A surface crowded with both lysines and carboxylates poses a problem for any binder, because a charged side chain that suits one neighbour may repel the next. The target here, a bacterial ribosomal subunit interface protein, presented such a surface to an antibody Fv. All structures and binding outcomes below were computed, not measured in an experiment.

Target sequence: MIININAKGVDLTEALKKYVTEKVESLQKFYENIQQADIEIGKRSEHHNKGKIFYTKVNLFVPSTTVRMEKDAEDLYKSIDKAKDHLKVELEKMKEKQRQTDREEIRDNKEYCLEDEY

Starting design: VH: EVQLVESGGGLVQPGGSLRLSCAASGFTFSGYSMNWVRQAPGKGLEWVGEIRYELNSYTTHYAESVKGRFTISRDDSKNSLYLQMNSLKTEDTAVYYCARDKTGPDLSSDSDGDSAPWGQGTTVTVSS VL: DIVMTQTPLSLSVTPGQPASISCKSSQSVGLSDDDIDLNWVLQKPGQSPQRLIYEVPLRFSGVPDRFSGSGSGTDFTLKISRVEAEDVGVYYCMQDFDLPTFGQGTKLEIK

The two are predicted to dock like this:
């Protein structure tokens, strides 16, 4: 997976870069062939959303689509974790929907071929 | 293992003071926000306050019921969280728990929402 | 402060049957329907509280999938698909969108 990190209004320290990279790379456990992740981490205005001034925005590129996630939090680590945790849920939903669709297509085409549904 | 152990509870008269401690282990304490939560006898849970960590300049926030009387502090070199309670009232009688925020620098949080346990609590009784 | 109101305050369930607990907030507890700072906590008899659900609908690690959180806006629900004896205790909803506040608690008992 290619990982691109952009920081706005915050310093991209080695520790922060490692944290973001490892959290986003962990998503590969839940969905095959994530090609690229474009990540923006940053700080909004000081008065944004009752002190939830930090954000993480992630675009995951998979062969069929782009999965987008943006989360705000009171600190950078929390915004990163929020984005990753909710992306995991979205990827799991997408994987299950694809499995159901594949089963239905195999069933619909079965009159010409004998295949395991699996 | 993440562990939190509260201590310093006891019996105190109204208007008195007491200092609670929470000893932390099993995680990078200095990178987590910490909370105090209390439970009066036979009652529900009530958030008392939080202290954030160095990245957020150790900002504190308090429930209105304790603001101005309670002070949260931490000593990252000792992995310890503190609650200084002044001008105690009978309604401050409760079991006091410390709790770590879910999110922090430890990468073991790959196990989604790793349960950060609450401590076992320490009992404060404010009575004449 | 955001007021959290739970219903029912007490619930008696036959083992193996479903249970449902409602939580209503006095105002929005999220930035959007997809970014909700609503949590559920269980306190078993004689024990410290333990976390179940965070940032609805996410489950904490080790929490059985028979527990599910849902809702949007100001209306939230915790469901237990098949109640087991070990599920006995008091369930609290909690928001941490603003200064954290808890609901009153719902006591779950086995018939």
């Amino acid at each position: 997976m290619i990982i691109n990190i952009n920081a706005k209004g915050v310093d991209l320290t080695e520790a922060l870069k490692k944290y973001v990279t490892e959290k986003v790379e962990s998503l590969q456990k839940f969905y095959e062939n994530i090609q690229q992740a474009d990540i923006e981490i940053g700080k909004r205005s000081e008065h944004h959303n009752k002190g939830k001034i930090f954000y993480t925005k992630v675009n995951l590129f998979v062969p069929s689509t782009t999965v987008r996630m943006e989360k705000d939090a009171e600190d950078l680590y929390k915004s990163i974790d929020k984005a990753k945790d909710h992306l995991k849920v979205e990827l799991e939903k997408m994987k299950e929907k694809q499995r159901q669709t594949d089963r239905e297509e195999i069933r619909d085409n079965k009159e010409y071929c004998l295949e395991d549904e699996y | 293992e993440v562990q939190l152990v509260e201590s310093g509870g006891g019996l105190v008269q109204p208007g008195g003071s007491l200092r609670l401690s929470c000893a932390a282990s099993g995680f990078t304490f200095s990178g987590y926000s910490m909370n105090w939560v209390r439970q009066a006898p036979g009652k529900g849970l009530e958030w008392v306050g939080e202290i954030r960590y160095e990245l957020n300049s150790y900002t504190t926030h308090y429930a209105e019921s304790v603001k101005g009387r309670f002070t949260i502090s931490r000593d990252d070199s000792k992995n310890s969280l503190y609650l200084q309670m002044n001008s105690l009232k009978t309604e401050d009688t409760a079991v006091y728990y410390c709790a770590r925020d879910k999110t922090g620098p430890d990468l073991s949080s790959d196990s989604d929402g790793d349960s950060a346990p609450w401590g076992q609590g320490t009992t404060v009784t404010v009575s004449s | 402060d955001i007021v959290m109101t739970q219903t029912p305050l007490s619930l008696s369930v036959t083992p193996g049957q479903p249970a449902s607990i409602s939580c209503k907030s006095s105002q929005s507890v999220g930035l959007s329907d997809d970014d909700i700072d609503l949590n559920w906590v269980l306190q078993k008899p004689g024990q410290s509280p333990q976390r179940l659900i965070y940032e609805v609908p996410l489950r904490f690690s080790g929490v059985p999938d028979r527990f599910s959180g849902s809702g949007s806006g100001t209306d939230f629900t915790l469901k237990i698909s098949r109640v087991e004896a070990e599920d006995v205790g008091v369930y609290y909803c909690m928001q941490d969108f603003d200064l954290p506040t808890f609901g009153q608690g719902t006591k779950l008992e086995i018939k």

Numbering is sequential along each chain. Binder residues are marked VH or VL, and unmarked residues belong to the target.

The first step was VH Asp112→Arg in CDR-H3, where the aspartate formed a salt bridge with Lys88. The calculation favored it, and it became the baseline. The arginine had no steady partner, but the pose shifted: VH Asp101 gained a salt bridge to Lys78, while VH Lys102 lost those to Asp81 and Asp85. The benefit may have come from this repositioning.

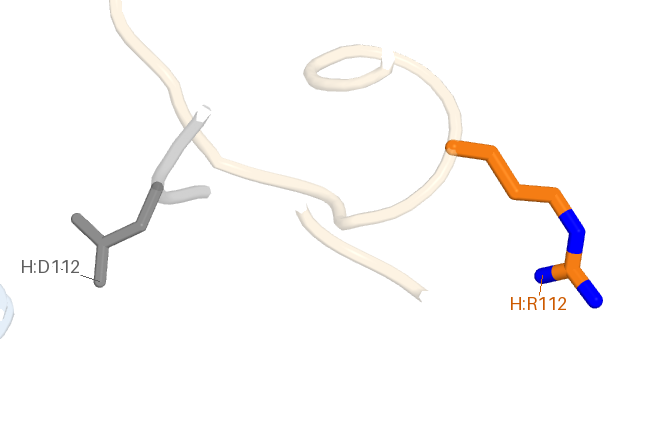
VH Asp112→Arg, with the old binder laid onto the new pose, the old side chain gray and the new orange; target residues, otherwise blue, are too distant to appear. In every panel, a dashed line is a polar contact in that particular model; only those that persist from model to model count as bonds in the text.

Next came VH Tyr53→Phe + VL Asp35→Thr. The CDR-H2 tyrosine hydrogen-bonded to Asp75, while the CDR-L1 aspartate paired with Lys82 and touched Lys71 and the Asp72 backbone. The step was predicted to be severely damaging. No reliable pose emerged, so losing the hydroxyl, the charge or both could have been responsible.

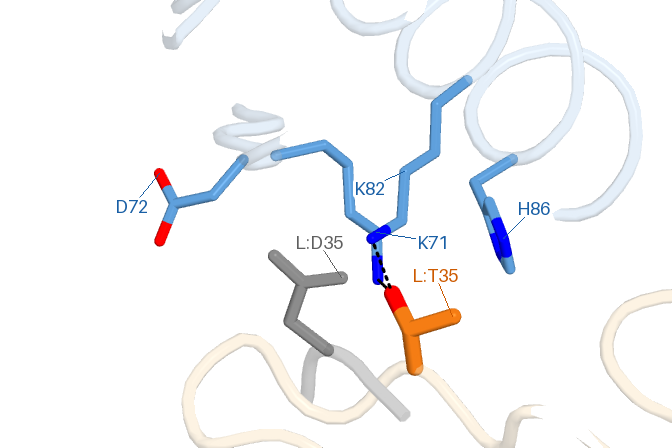
VL Asp35→Thr with Lys71, Asp72, Lys82 and His86.

VH Asp101→Tyr + VL Leu31→His replaced the CDR-H3 partner of Lys78 and a CDR-L1 leucine resting against Asp72. The calculation disfavored the pair. In a shifted pose, the tyrosine hydrogen-bonded to Glu74 and Lys78, and the histidine lay against Lys52. These contacts perhaps failed to repay the lost salt bridge and CDR-L1 hydrogen bonds.

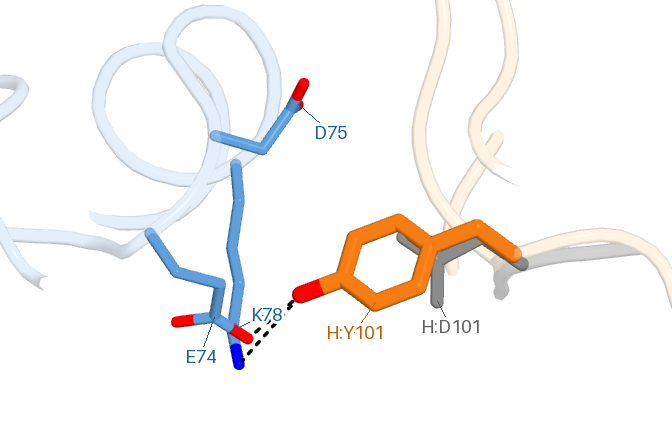
VH Asp101→Tyr with Glu74, Asp75 and Lys78.

In VL Asp37→Glu + VL Glu55→Ser, the original CDR-L1 aspartate bridged Lys52 and Lys82, and the CDR-L2 glutamate touched Lys82 and hydrogen-bonded to His86. This step was strongly disfavored by the calculation. The pose moved, the longer acid kept only Lys82, and the serine merely grazed His86. Either loss could explain the result.

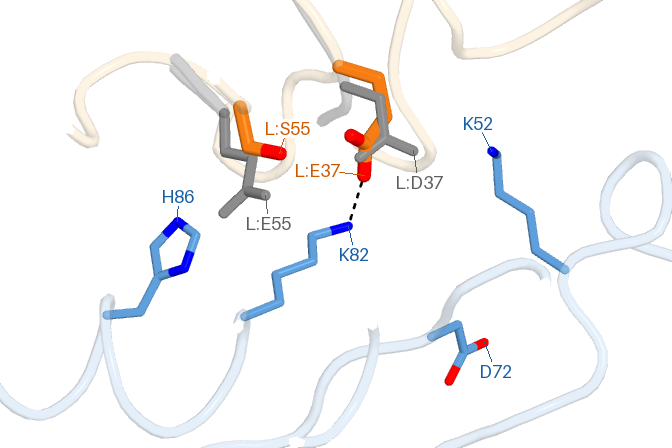
VL Asp37→Glu + VL Glu55→Ser with Lys52, Asp72, Lys82 and His86.

VH Asp106→Pro altered a CDR-H3 residue with no lasting target contact. It was predicted to be advantageous and was carried forward. The proline settled against Tyr19, and VL Glu55 gained a backbone hydrogen bond to His86. A small nonpolar residue probably suited this aromatic neighbourhood better than a carboxylate.

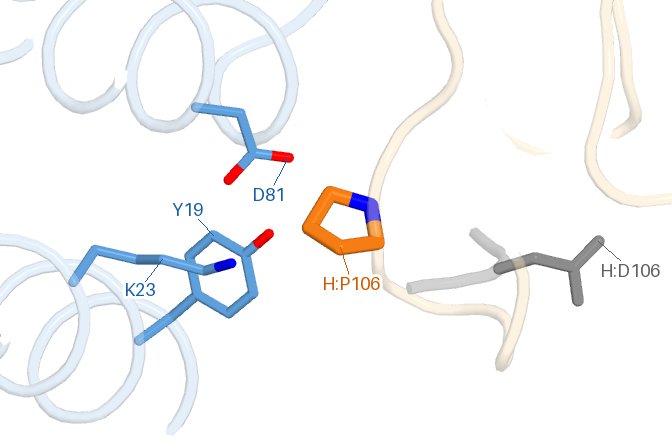
VH Asp106→Pro with Tyr19, Lys23 and Asp81.

VL Asp37→Pro replaced the acid shared by Lys52 and Lys82. The calculation strongly disfavored it. Proline only brushed Lys52, and both salt bridges disappeared. Together with the earlier glutamate, this suggested a need for a precisely placed carboxylate, although proline may also have strained the loop.

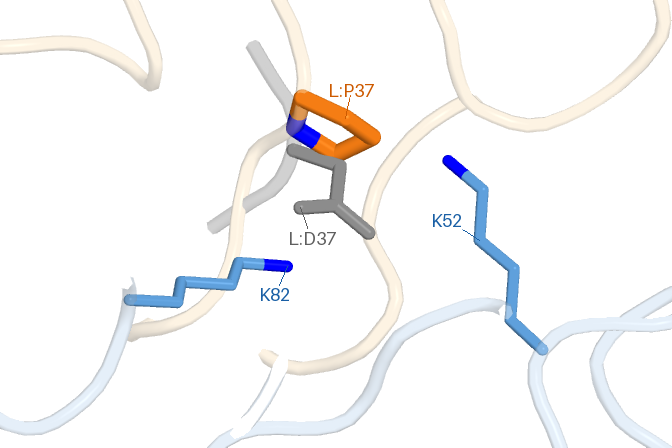
VL Asp37→Pro with Lys52 and Lys82.

In CDR-L3, VL Leu99→Ile + VL Pro100→Asp changed a leucine lying against Lys50 and a proline that scarcely reached it. The pair was favored by the calculation and joined the baseline. Isoleucine kept the packing, while the new aspartate and VH Glu50 both formed salt bridges with Lys50. VH Leu107 also took over the Tyr19 contact from VH Pro106. Polar partners for the lysine plausibly helped, though neither substitution was tested alone.

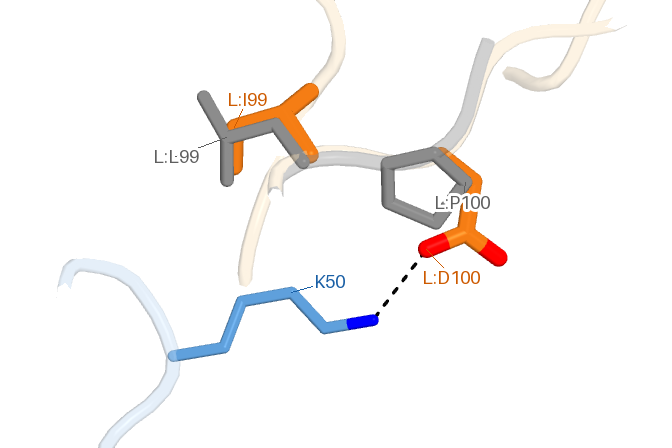
VL Leu99→Ile + VL Pro100→Asp with Lys50.

VL Asp98→Ser changed a neighbouring residue that touched and hydrogen-bonded to Asn49. It was predicted to be tolerated, without gain, and the baseline stayed. Serine preserved the hydrogen bond, suggesting that this contact needed no charge.

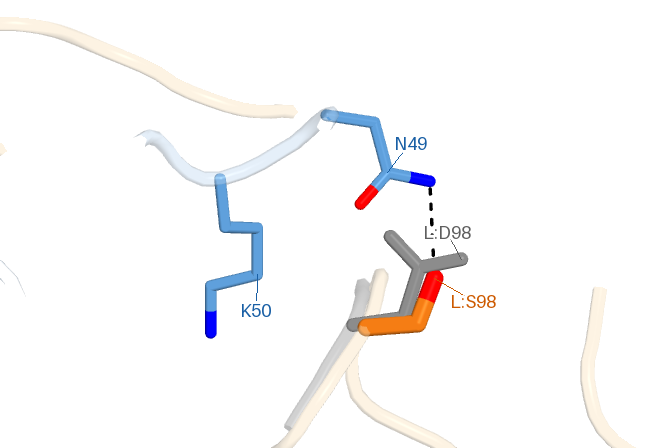
VL Asp98→Ser with Asn49 and Lys50.

VL Asp100→Asn exchanged the acid paired with Lys50 for its amide. The calculation was indifferent, and aspartate was retained. Asparagine hydrogen-bonded to the same lysine, so a neutral polar partner seemed sufficient, perhaps because VH Glu50 still supplied a countercharge.

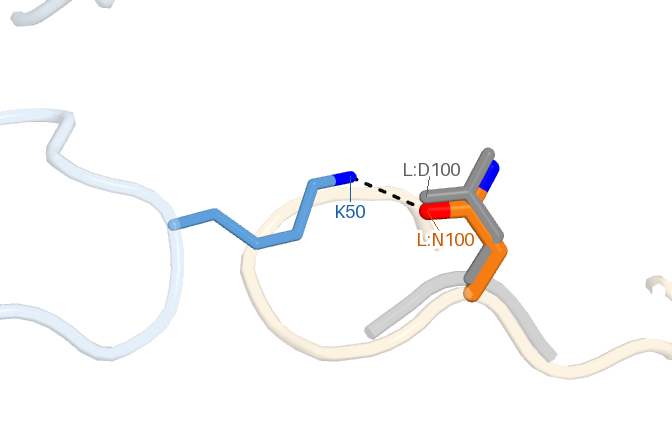
VL Asp100→Asn with Lys50.

VL Leu31→Phe enlarged the side chain resting on Asp72. The step was predicted to be neutral and was not kept. The ring reached Arg44, Glu46 and His48 as well as Asp72, but this broader contact with polar side chains apparently added little.

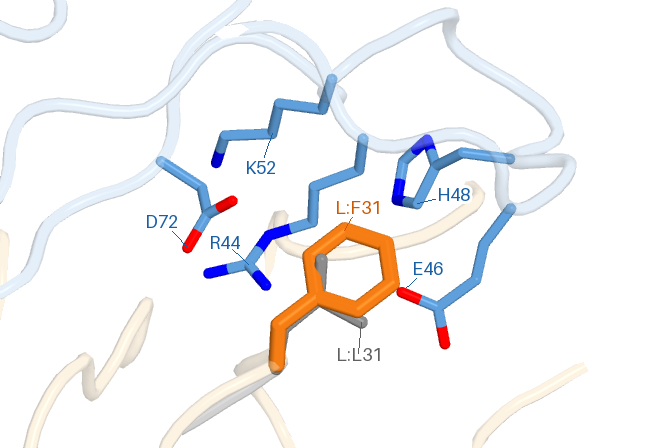
VL Leu31→Phe with Arg44, Glu46, His48, Lys52 and Asp72.

VH Arg112→Asp + VL Pro57→Ser followed. By now the arginine lay against Asp81 and Lys82 and formed a salt bridge with Asp85, while the CDR-L2 proline skimmed His86, Val89 and Lys93. The pair was predicted to be highly damaging. The restored aspartate sat close to Asp85, and the serine had no steady contact. Repulsion between the acids was a likely cause, consistent with the first step, although the serine may have contributed.

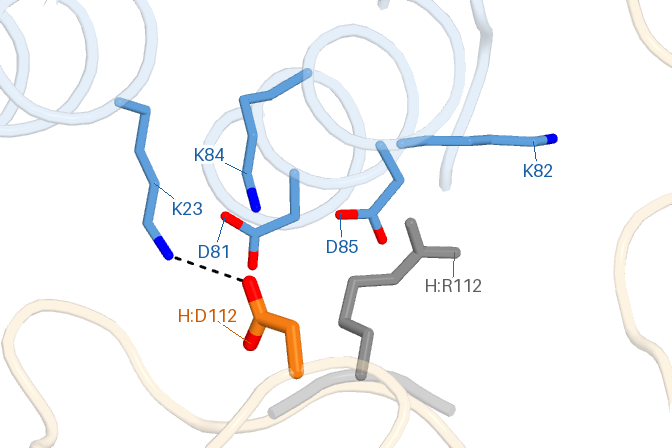
VH Arg112→Asp with Lys23, Asp81, Lys82, Lys84 and Asp85.

VL Asp35→Trp replaced an acid that now bridged Lys71 and Lys82 and hydrogen-bonded to the Asp72 backbone. It was heavily disfavored by the calculation. The indole made only glancing contact with Lys71 and His86, and hydrogen bonds to the loop from His48 to Lys50 were lost elsewhere. Bulk seemed a poor replacement for a compact charge between two lysines.

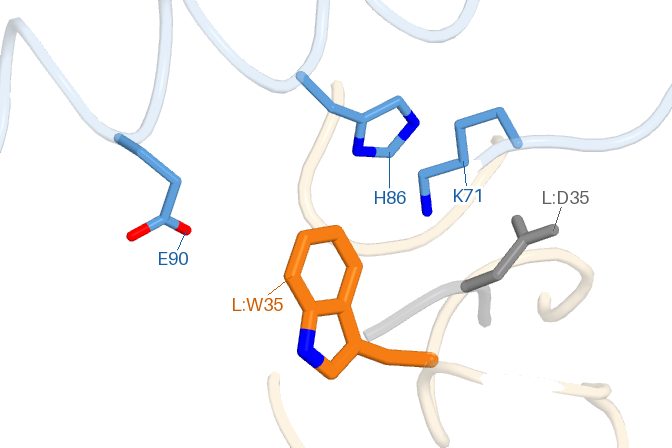
VL Asp35→Trp with Lys71, His86 and Glu90.

VL Leu58→Glu changed the CDR-L2 leucine covering His86 and Val89. The predicted damage was large. Glutamate kept His86 but lost Val89 and approached Glu90. Lost hydrophobic packing and like-charge repulsion probably outweighed the new salt bridges from VL Glu55 to Lys71 and Lys82.

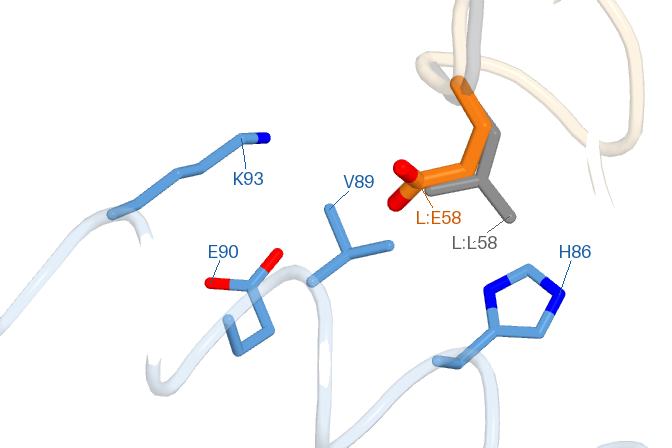
VL Leu58→Glu with His86, Val89, Glu90 and Lys93.

VL Leu31→Tyr returned to the leucine beside Asp72. The calculation showed no clear preference, leaving the baseline unchanged. Tyrosine touched Arg44 and Asp72 and hydrogen-bonded to the Lys52 backbone, a gain possibly offset by VH Glu50 losing its salt bridge to Lys50.

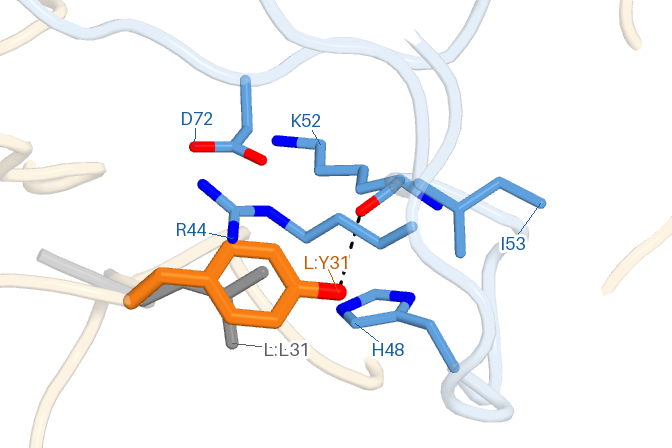
VL Leu31→Tyr with Arg44, His48, Lys52, Ile53 and Asp72.

VH Pro106→Ala + VL Leu31→Ile altered residues then resting on Tyr77 and Asp72, respectively. The pair was predicted to be tolerated but offered no advantage and was not adopted. Both contacts survived, and isoleucine added Arg44. The earlier gain from proline therefore may have owed more to removing the aspartate than to ring rigidity.

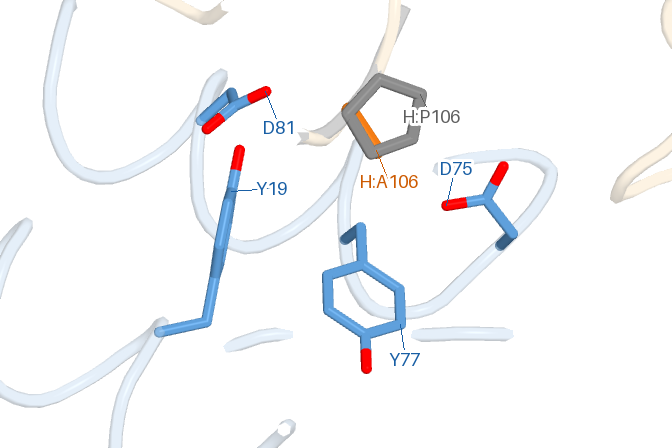
VH Pro106→Ala with Tyr19, Asp75, Tyr77 and Asp81.

VH Leu55→Ile + VL Leu31→Asp changed a CDR-H2 leucine lightly touching Asp75 and Tyr77, along with the leucine on Asp72. This combination was disfavored by the calculation. Isoleucine packed against Asp75, while the new aspartate placed its charge beside Asp72. Repulsion there was a plausible cause, though the two effects were not separated.

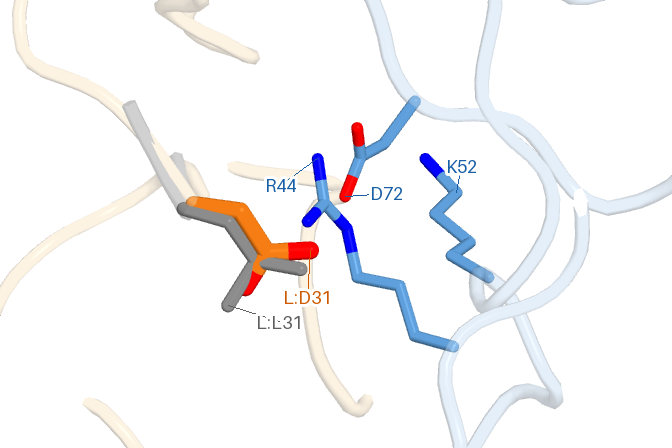
VL Leu31→Asp with Arg44, Lys52 and Asp72.

VH Asn56→Tyr + VL Pro57→Leu replaced a CDR-H2 asparagine hydrogen-bonded to the Glu74 backbone and the proline skimming His86, Val89 and Lys93. The step was predicted to be severely damaging. Tyrosine touched Glu74 and hydrogen-bonded to Asp75, and leucine packed against His86 and Val89, but VH Glu50 lost its salt bridge to Lys50 and VH Arg52 its packing on Glu74. The larger residues may have displaced their neighbours. Both pairs that removed VL Pro57 fared badly, hinting at a role in loop shape.

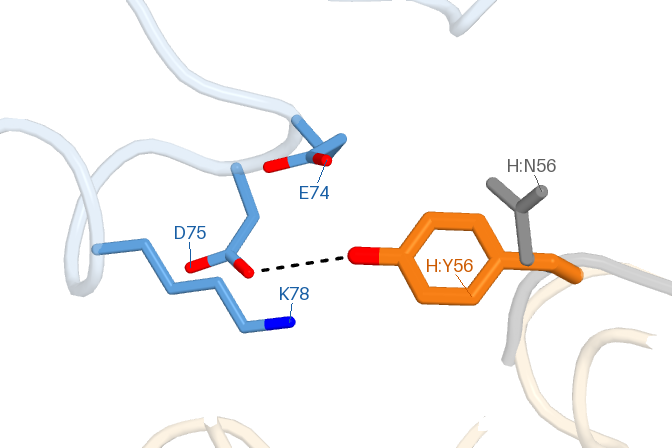
VH Asn56→Tyr with Glu74, Asp75 and Lys78.

The best design overall carried VH Asp106→Pro + VH Asp112→Arg + VL Leu99→Ile + VL Pro100→Asp. The calculation strongly favored it over the start, and its interface was modelled with confidence.

Final design: VH: EVQLVESGGGLVQPGGSLRLSCAASGFTFSGYSMNWVRQAPGKGLEWVGEIRYELNSYTTHYAESVKGRFTISRDDSKNSLYLQMNSLKTEDTAVYYCARDKTGPPLSSDSRGDSAPWGQGTTVTVSS VL: DIVMTQTPLSLSVTPGQPASISCKSSQSVGLSDDDIDLNWVLQKPGQSPQRLIYEVPLRFSGVPDRFSGSGSGTDFTLKISRVEAEDVGVYYCMQDFDIDTFGQGTKLEIK

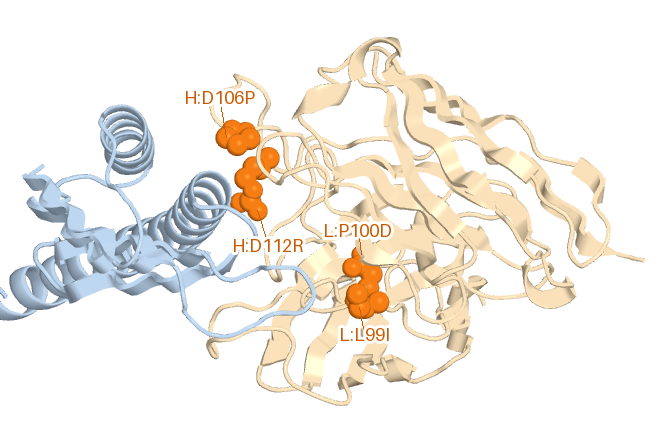
The whole final complex, with the target pale blue, the binder pale orange and side chains that differ from the start as orange spheres.

Taken together, the predictions favored matching this target's charges locally. Short acids at VL 35 and VL 37 engaged Lys52, Lys71 and Lys82, arginine at VH 112 faced Asp85, and VH Glu50 met Lys50 alongside an acid or amide at VL 100. Nonpolar residues suited two patches: leucine at VL 58 on His86 and Val89, and proline or alanine at VH 106, beside VH Leu107, near Tyr19 and Tyr77. The hydrogen bonds from VH Tyr53, VH Asn56 and VL Glu55 appeared worth keeping, as did VL Pro57, though these were changed only in pairs. VL 31 accepted several hydrophobic or aromatic residues without rewarding extra contact. The predictions argued against placing new acids beside Asp72, Asp85 or Glu90, and against trading a carboxylate shared by two lysines for bulk or rigidity.